# Nanobody design against a Cytophagia sulfatase-modifying factor enzyme-like domain

The target is a sulfatase-modifying factor enzyme-like domain-containing protein from Cytophagia.

Target sequence: MKAIALWFFALAPMFFAGDSKECAPCNKQDTQYLCASNTLPVNSRLCIDITEVPAYVYKDYLASLAQKHGRESVEFKNAEPNYSLWAEVFAGYSEEELKEKFIASDELALMPIMGISYEQAKNFAAWRTETMHAYLNEMSKSDRAAFPKKFKFRLPTENEWARIRFLIQDKRMLKQLEKIAKTNESSFKLSKSDLLKDNPKIKPVYFEAAEDIGFYNVFGNVAEMTSTEGVAMGGSWKVPNSTKAFTQSFSYEGASAAVGIRMIFEIIE

Starting nanobody: QLQLVESGGGLVQAGGSMRLSCAASRNISKDEVGWHRQAPGKQRELVAKIVGDWIKYADSVKGRFTISRDNTKNTVYLQMNSLKVEDTAVYYCAAGRVLLGPYYWGQGTQVTVSS

Folding the sequences together gives this model.
């Protein structure tokens, strides 16, 4: 597994997670701050998610809105996914059944979030930013100093998304990624739900056969929104698997069961 | 805010078994929790991860290692069976709220498998 290796590569010189006083070499390189969890650096100011955003993280966002505003609030209702679109992936289930499985169980927890709009994705990014800030404020001053003073999560541009290819450093990794995209076997212990077993058009966000790839589901699964409304990258379960998916954009309108998100952590200061 | 302390490492003969523990300073039931290892001269690699009811194993340990969690004790375990010399490494526990904050790492515990 290379996900931790790429994380460690960005922080490798003389850095120890529990020793913030000794992170002086971090300040002398292009990447002087730690990235957010589940992200890897693309350059000195940007880190990108190693997975598509899992459904359970979006469920936490909905729970936060329910706690703050109530489940009948405009804020909560405006954030709900379009559950009717999930029927394209999970044949034989009604919208209400799929909503119930999402809300009341962990059956869909590690599936990519899908069926959300561009505006819903932007609002989620803002919440993710606020939430990380809250976690960092609970840290000691020395531990907090390893992270940027200002940052935000946002949708990547097409070019930023495409930089994942440069993080895949040799042809062997690209061939492994293509093989994984074609196989229906997973190294994860799947959910207890028969939904995944019977008709798995999409895979869990950690679906990868090879441990030496730093990123998951770059190729296929759900397409991933960019900062341009209506434009997504990476291909989806609806399109043939090919290496062209790294460079070919896709159009979508509103929300789609074939479109999810993978975000940028932008270091501002 | 989250401290992780590994224990249970040591010397074991090939074919033997060992159980590692990771004690957390707070409830980690909603955290991604994983075991990683680093062999001499190699990069740190994921061994096993648990998120909710979902469990992932590295291909090299699948069928031999079992990750489990006891939320009442804020502890995650790694049961390692049929140990091989290749499993020799420092084993680290890591946890964090997936996508929502930093990862926290333990100090590591040495596992040495002799032939």
């Amino acid at each position: 597994m290379k996900a931790i290796a790429l994380w460690f590569f960005a922080l490798a010189p003389m850095f120890f997670a529990g020793d913030s006083k000794e992170c002086a070499p971090c300040n002398k390189q292009d990447t002087q701050y730690l990235c957010a969890s589940n992200t890897l650096p693309v350059n000195s100011r940007l880190c990108i998610d190693i997975t598509e955003v899992p459904a359970y993280v979006y469920k936490d966002y909905l729970a936060s809105l329910a706690q703050k505003h109530g489940r009948e609030s405009v804020e909560f209702k405006n954030a709900e996914p379009n559950y009717s679109l999930w029927a394209e992936v999970f044949a034989g289930y009604s919208e209400e059944e799929l909503k119930e499985k999402f809300i009341a169980s962990d059956e869909l927890a590690l599936m990519p979030i899908m069926g959300i709009s561009y505006e819903q994705a932007k609002n989620f990014a803002a919440w993710r930013t606020e939430t990380m800030h809250a976690y960092l404020n609970e840290m000691s001053k020395s531990d907090r100093a390893a992270f940027p003073k200002k940052f935000k999560f946002r949708l990547p541009t097409e070019n930023e998304w495409a930089r994942i290819r440069f993080l895949i450093q040799d042809k062997r990794m690209l061939k492994q990624l293509e093989k994984i995209a074609k196989t229906n076997e997973s190294s994860f212990k799947l959910s207890k739900s028969d939904l995944l077993k019977d008709n798995p058009k999409i895979k869990p966000v950690y679906f990868e056969a090879a441990e030496d790839i730093g990123f998951y589901n770059v190729f296929g699964n759900v397409a991933e929104m960019t900062s341009t409304e209506g434009v997504a990258m990476g291909g989806s379960w609806k399109v043939p698997n090919s290496t062209k998916a790294f460079t070919q954009s896709f159009s979508y309108e509103g929300a789609s069961a074939a479109v999810g998100i993978r975000m940028i952590f932008e270091i501002i200061e | 805010q989250l401290q992780l302390v590994e224990s249970g490492g040591g010397l074991v003969q090939a074919g033997g078994s060992m159980r590692l523990s990771c004690a957390a300073s707070r409830n980690i039931s909603k955290d991604e929790v994983g075991w990683h290892r680093q062999a001499p001269g190699k990069q740190r690699e994921l061994v096993a991860k648990i998120v909710g009811d979902w469990i992932k194993y590295a291909d090299s340990v699948k069928g031999r290692f079992t990750i489990s969690r006891d939320n009442t004790k804020n502890t995650v375990y790694l049961q390692m069976n049929s140990l091989k010399v290749e499993d020799t490494a420092v084993y680290y526990c890591a946890a964090g709220r997936v996508l929502l904050g930093p990862y926290y790492w333990g100090q590591g515990t040495q596992v040495t498998v002799s032939s």

Every structure and every effect on binding described here is a computer prediction, not a measurement.

## Round 1: I55N

With I55N in CDR2, the nanobody is predicted to bind about as tightly as the starting design. I55 makes a backbone-to-backbone hydrogen bond with target K189, whereas N55 only grazes target F188. The pose shifts, and binder Q1 stops resting against target E138. These losses have no evident cost, which suggests that neither contact is essential. The starting design remains the running best.

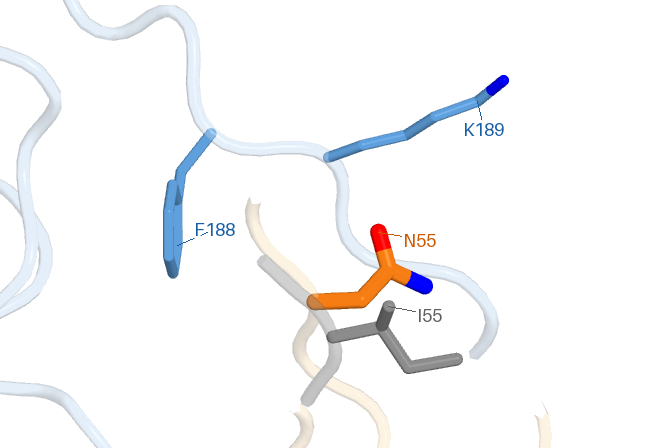
I55N beside target F188 and K189, with the old side chain in gray, the new one in orange and target residues in blue. Only one of the repeated predictions is pictured each time, with dashes for its possible hydrogen bonds; the text counts only contacts that most of the models share.

## Round 2: W54L and V98W

Pairing W54L in CDR2 with V98W in CDR3 leaves the modelled interface about as good as before. W54 lies across target L110, F188, K189, L190, S191, L196 and P204, and the smaller leucine keeps only L110. Binder position 98 goes the other way, extending from target Y56 to P54, L110, V205 and Y206 as well. The shifted pose also separates binder D59 from the like-charged target E211. Gains and losses may cancel, and neither mutation is kept.

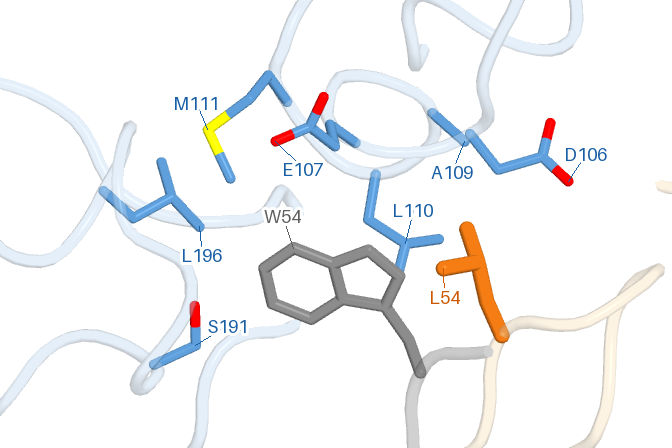
W54L with nearby target residues, including L110, S191 and L196.

## Round 3: V51P

The CDR2 variant V51P is expected to be a weaker binder. V51 sits against target Y56, while the proline variant cannot be placed reliably on the target. Proline removes a backbone NH and restricts the chain, so it may distort the start of CDR2. Valine stays.

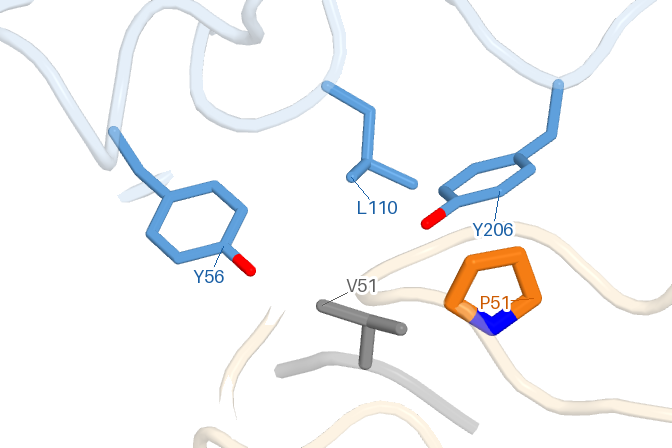
V51P with target Y56, L110 and Y206.

## Round 4: L99G

The modelled interface improves with L99G in CDR3. L99 contacts target N38, V53, P54, V57 and R128, and its backbone hydrogen-bonds to R128. Glycine gives up the side-chain packing but keeps that bond and adds one to target S37. As the pose adjusts, binder V98 gains contact with target N38 and a backbone hydrogen bond to target Y56.

A small, flexible residue probably lets the loop backbone settle against the target, which here seems worth more than burying a leucine. The L99G design becomes the running best.

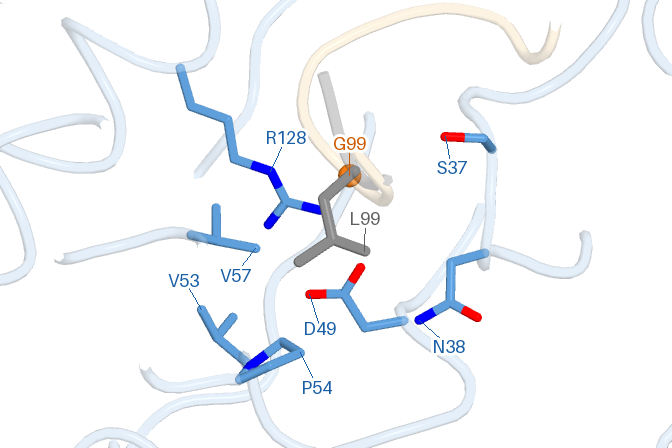
L99G among target residues including S37, N38, V57 and R128.

## Round 5: K30D and V98L

Adding K30D in CDR1 and V98L in CDR3 gives a design predicted to bind more weakly. K30 lightly brushes target Y56 and D106, while D30 has no persistent contact in the shifted pose. L98 retains valine's interactions with target N38 and Y56 and also reaches P54. The contacts do not clearly explain the decline, and the effects of the two mutations cannot be separated. The pair is dropped.

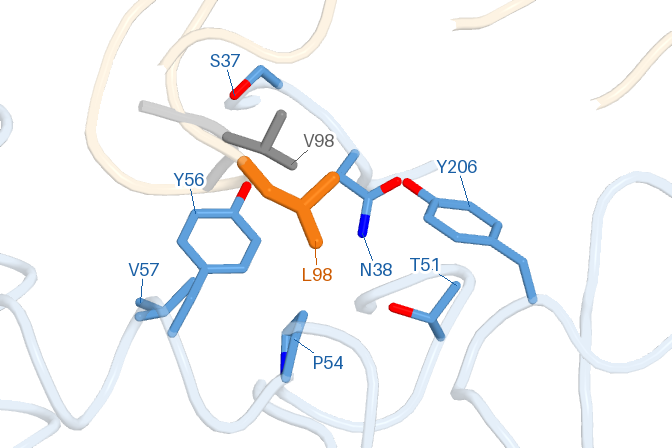
V98L with target residues including N38, P54 and Y56.

## Round 6: W54E and G99Y

With W54E in CDR2 and G99Y in CDR3, the modelled interface deteriorates sharply. In the running best, W54 leans on target L110 and the G99 backbone bonds to target S37 and R128. The variant has no dependable binding geometry. Glutamate would put a charge beside a hydrophobic residue, and tyrosine would add bulk where removing it helps. Either could be responsible, and neither is carried forward.

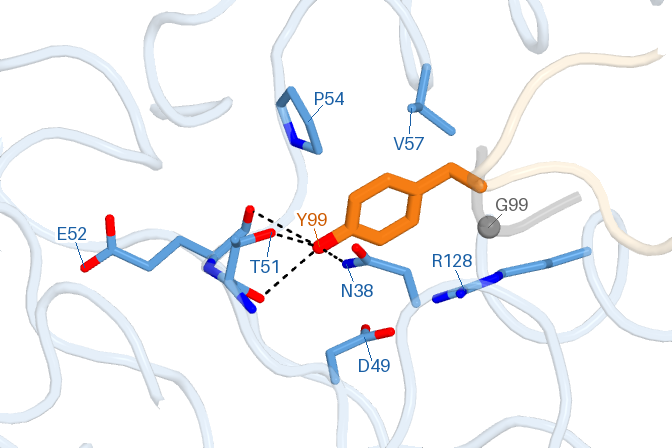
G99Y with target residues including N38, P54, V57 and R128.

## Round 7: K30D and G96A

K30D in CDR1, this time combined with G96A in CDR3, is expected to make a stronger binder. The direct contacts are faint: D30 skims target Y56 without lysine's light touch on D106, and A96 just reaches target S37, where glycine has no lasting contact. The pose moves, bringing binder Y104 against target M139.

Alanine might steady CDR3 by limiting its flexibility, but neither mutation is tested alone, so the gain belongs to the pair. Both join L99G in the running best.

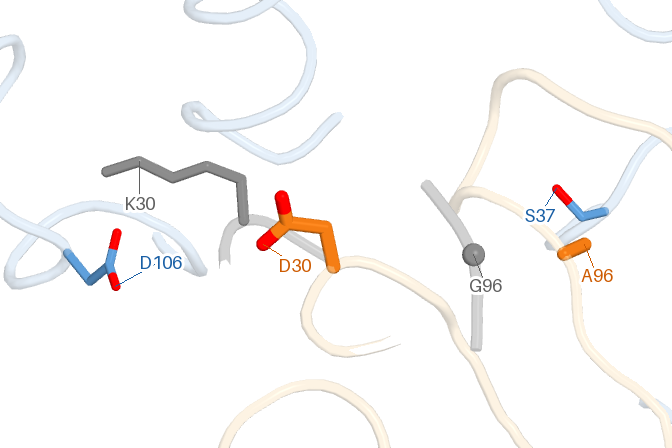
K30D and G96A with target S37 and D106.

## Round 8: G101A and Y103N

The CDR3 double mutant G101A and Y103N is predicted to bind far more weakly. G101 hydrogen-bonds through its backbone to target S37, while Y103 lies against S37 and bonds to the backbone of target N38. No trustworthy pose emerges for the variant. A methyl group could crowd the close backbone approach, and asparagine lacks tyrosine's reach and flat surface. The running best is unchanged.

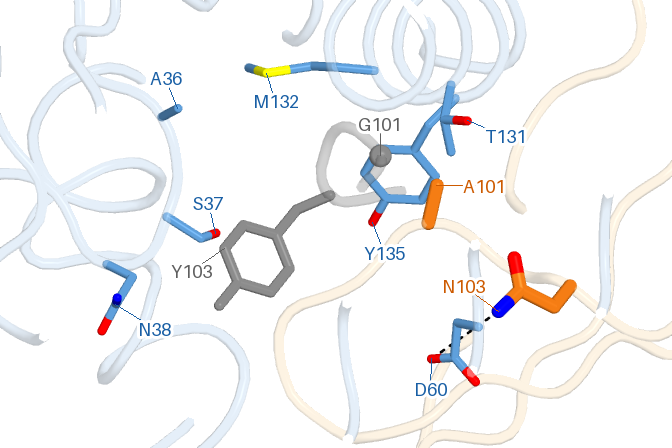
G101A and Y103N with target residues including S37, N38 and Y135.

## Round 9: G99W

On its own, G99W in CDR3 is expected to produce a much weaker binder. Glycine's backbone bonds to target S37 and R128, and with tryptophan the nanobody's placement becomes uncertain. The series at this position points to limited room: glycine is preferred, leucine is accommodated, and both designs with an aromatic residue fare badly, although the tyrosine design also carries W54E. G99 is retained.

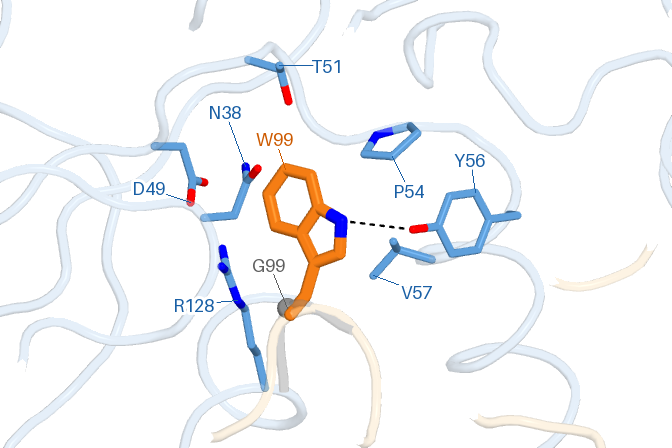
G99W with target residues including N38, Y56, V57 and R128.

## Round 10: A96S

A96S adds a hydroxyl near the base of CDR3, and the modelled interface deteriorates greatly. Alanine's slight contact with target S37 becomes a hydrogen bond, and the pose shifts. That apparent gain does not explain the outcome. One possibility is that serine disturbs the way target S37 meets the backbone of binder R97, G99 and G101. Alanine stays.

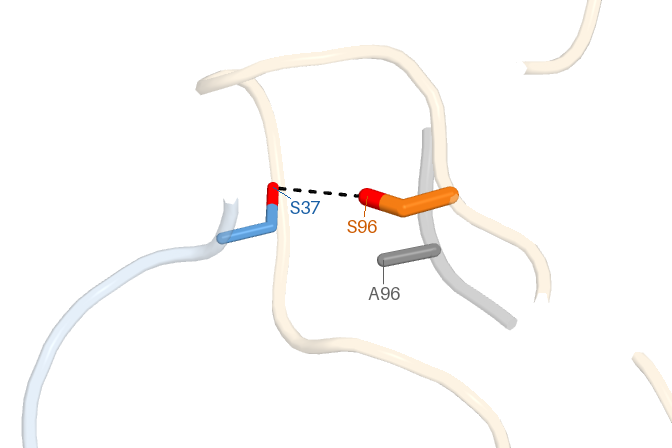
A96S next to target S37.

## Round 11: L100E

The nanobody is predicted to bind much more weakly with L100E in CDR3. L100 nestles against V57, W127 and R128 on the target's helices, whereas the glutamate variant finds no convincing pose. Although target R128 offers a positive charge, the cost of burying a carboxylate beside valine and tryptophan probably outweighs any attraction. The mutation is discarded.

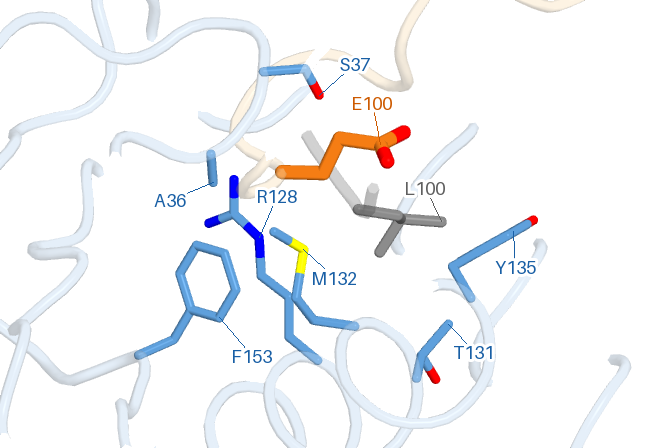
L100E laid onto the earlier design's pose, with target residues including R128, T131, M132 and F153.

## Round 12: R97E and Y103F

Together, R97E and Y103F in CDR3 are expected to give a far weaker binder. R97 forms a salt bridge with target D60, lies against target Y135 and bonds through its backbone to target S37. Glutamate would face D60 with a like charge, while F103 lacks the hydroxyl that likely bonds to the backbone of target N38. With no reliable pose for the variant, both explanations remain inferences. Neither mutation is kept.

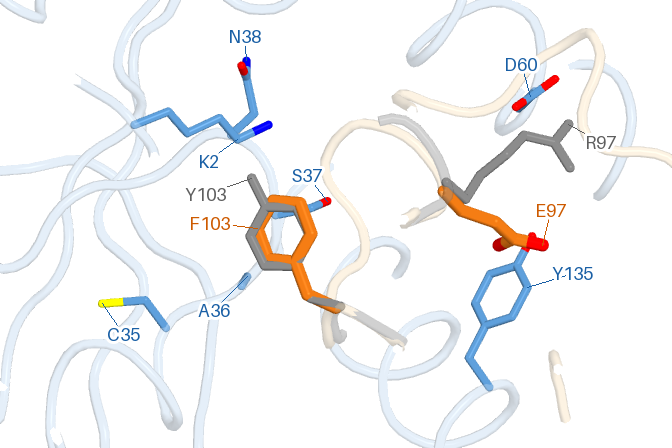
R97E and Y103F laid onto the earlier design's pose, with target residues including S37, N38, D60 and Y135.

## Round 13: K49V and Y103F

The modelled interface deteriorates severely when K49V in CDR2 accompanies Y103F in CDR3. K49 makes only glancing contact with target I50 and Y206, while Y103 engages target S37 and N38. The variant's own contacts cannot be assigned with confidence. Every design that replaces Y103 fares badly, which hints that its hydroxyl matters, but each carries a second mutation. The running best stands.

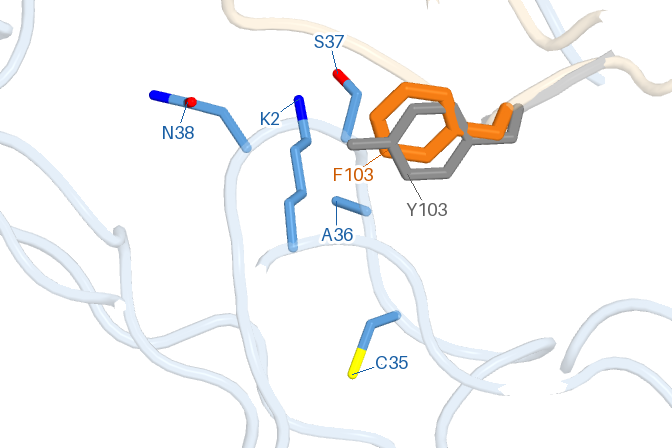
Y103F laid onto the earlier design's pose, with target residues including A36, S37 and N38.

## Round 14: E32L and K49D

A design with E32L in CDR1 and K49D in CDR2 is predicted to bind more weakly. E32 only brushes target S37 and N38, whereas L32 settles against target F16 and Y206. Binder position 49 trades faint contacts with target I50 and Y206 for one with F16.

In the altered pose, binder W54 reaches target F188 and binder R97 reaches target Y56, but binder D30 comes close to the like-charged target D106. That repulsion or the charge reversal at position 49 may offset the added packing. Both mutations are set aside.

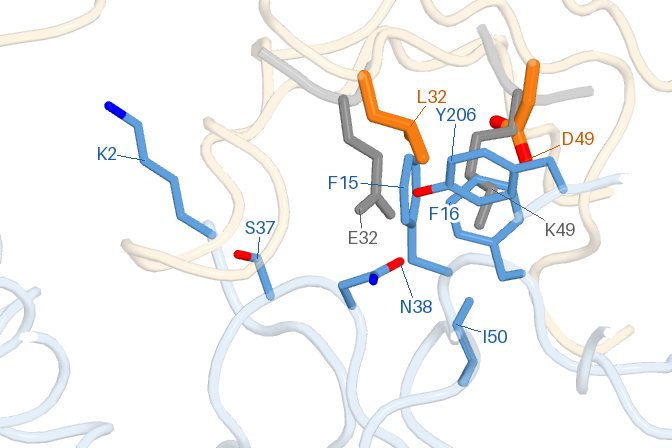
E32L and K49D with target residues including F16, S37, I50 and Y206.

## Round 15: G101Y

G101Y in CDR3 is expected to make the nanobody a much weaker binder. G101 pairs backbone to backbone with target S37, and the tyrosine variant has no well-defined placement. This single mutation supports the idea from round 8 that the position has little room for a side chain, or needs a backbone shape that glycine adopts most easily. G101 remains.

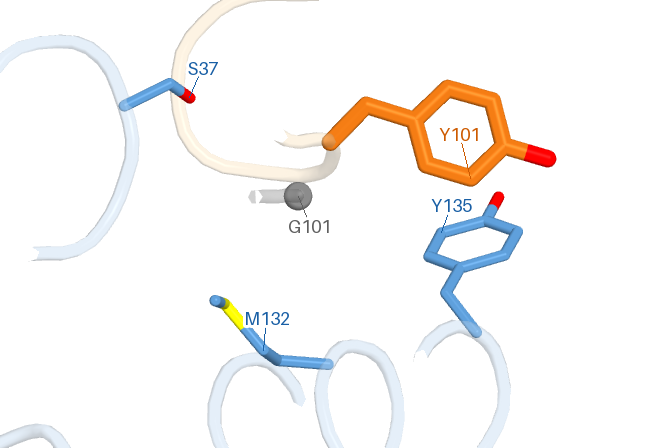
G101Y with target S37, M132 and Y135.

## Round 16: V98Y and G101P

With V98Y and G101P in CDR3, the design is predicted to bind far more weakly. V98 fits against target N38 and Y56, and G101 bonds to target S37. The variant yields no credible pose for comparison. Proline is rigid and cannot donate a backbone hydrogen bond, making it a plausible cause, although the bulk of Y98 may contribute. Neither is adopted.

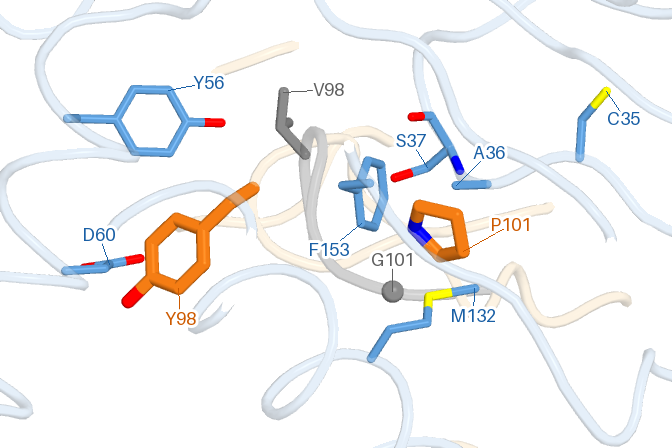
V98Y and G101P laid onto the earlier design's pose, with target residues including S37, Y56 and M132.

## Round 17: G52I

The modelled interface improves greatly with G52I in CDR2. Glycine has no stable contact here, while isoleucine lies against target Y56 and L110, an aromatic and aliphatic surface well suited to a branched hydrocarbon. The pose shifts, and binder L100 gains a backbone-to-backbone hydrogen bond with target M132. Binder Q1 and Y104 lose their packing against target E138 and M139, respectively.

Covering the hydrophobic patch, perhaps helped by better seating of CDR3, appears to outweigh those losses. G52I enters the running best.

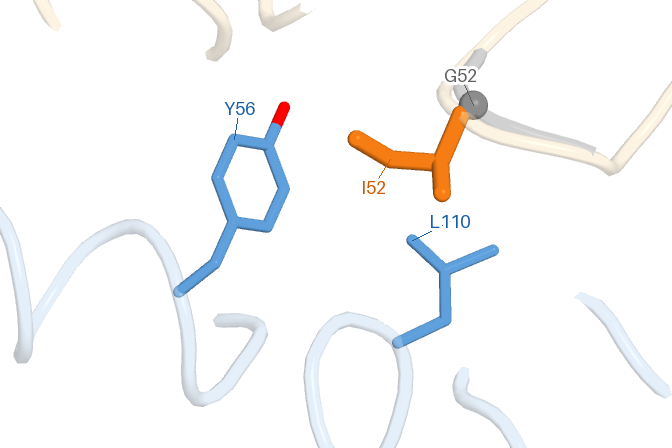
G52I with target Y56 and L110.

## The resulting design

The best design overall carries K30D, G52I, G96A and L99G. It is predicted to bind far more tightly than the starting nanobody, and its interface is modelled with confidence.

Final nanobody: QLQLVESGGGLVQAGGSMRLSCAASRNISDDEVGWHRQAPGKQRELVAKIVIDWIKYADSVKGRFTISRDNTKNTVYLQMNSLKVEDTAVYYCAAARVGLGPYYWGQGTQVTVSS

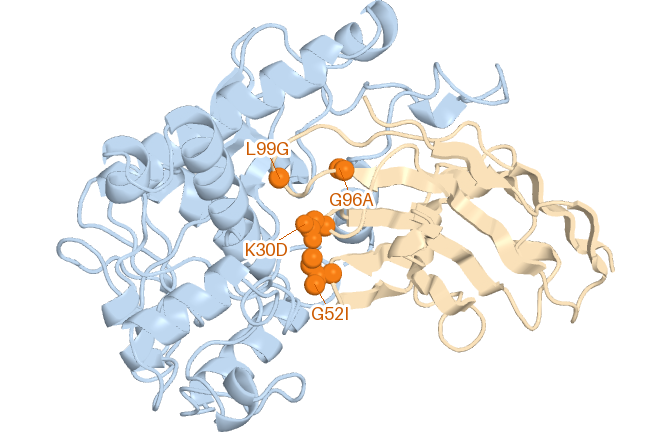
The whole final complex, with the target in pale blue, the binder in pale orange and the side chains that differ from the start as orange spheres.

## What this target wants from a binder

The predictions favor a CDR3 whose backbone lies close to target S37, bonding through binder R97, G99 and G101. Glycine is the preferred residue tried at both 99 and 101. Alanine suits position 96, although its benefit is seen only together with K30D.

Around that backbone, the favored design has hydrophobic side chains: binder V98 against target N38 and Y56, binder L100 against target V57 and W127, and binder P102 against target M132, Y135, L136, M139 and F147. P102 is never varied, so its role rests on contacts alone. Binder R97 supplies a positive charge for target D60, and binder Y103 bonds to the backbone of target N38. Both look worth keeping, though they are replaced only in double mutants.

In CDR2, the predictions favor a hydrophobic residue such as isoleucine at 52 to cover target Y56 and L110. Binder V51 and W54 end up against target Y206, with W54 also reaching target Y216, while position 55 tolerates asparagine in the starting design.

The modelled results argue against aromatic bulk at binder positions 99 and 101, a negative charge at 100, serine at 96 and proline at 51. Added contacts alone are a poor guide, since a new hydrogen bond or extra packing can accompany weaker predicted binding.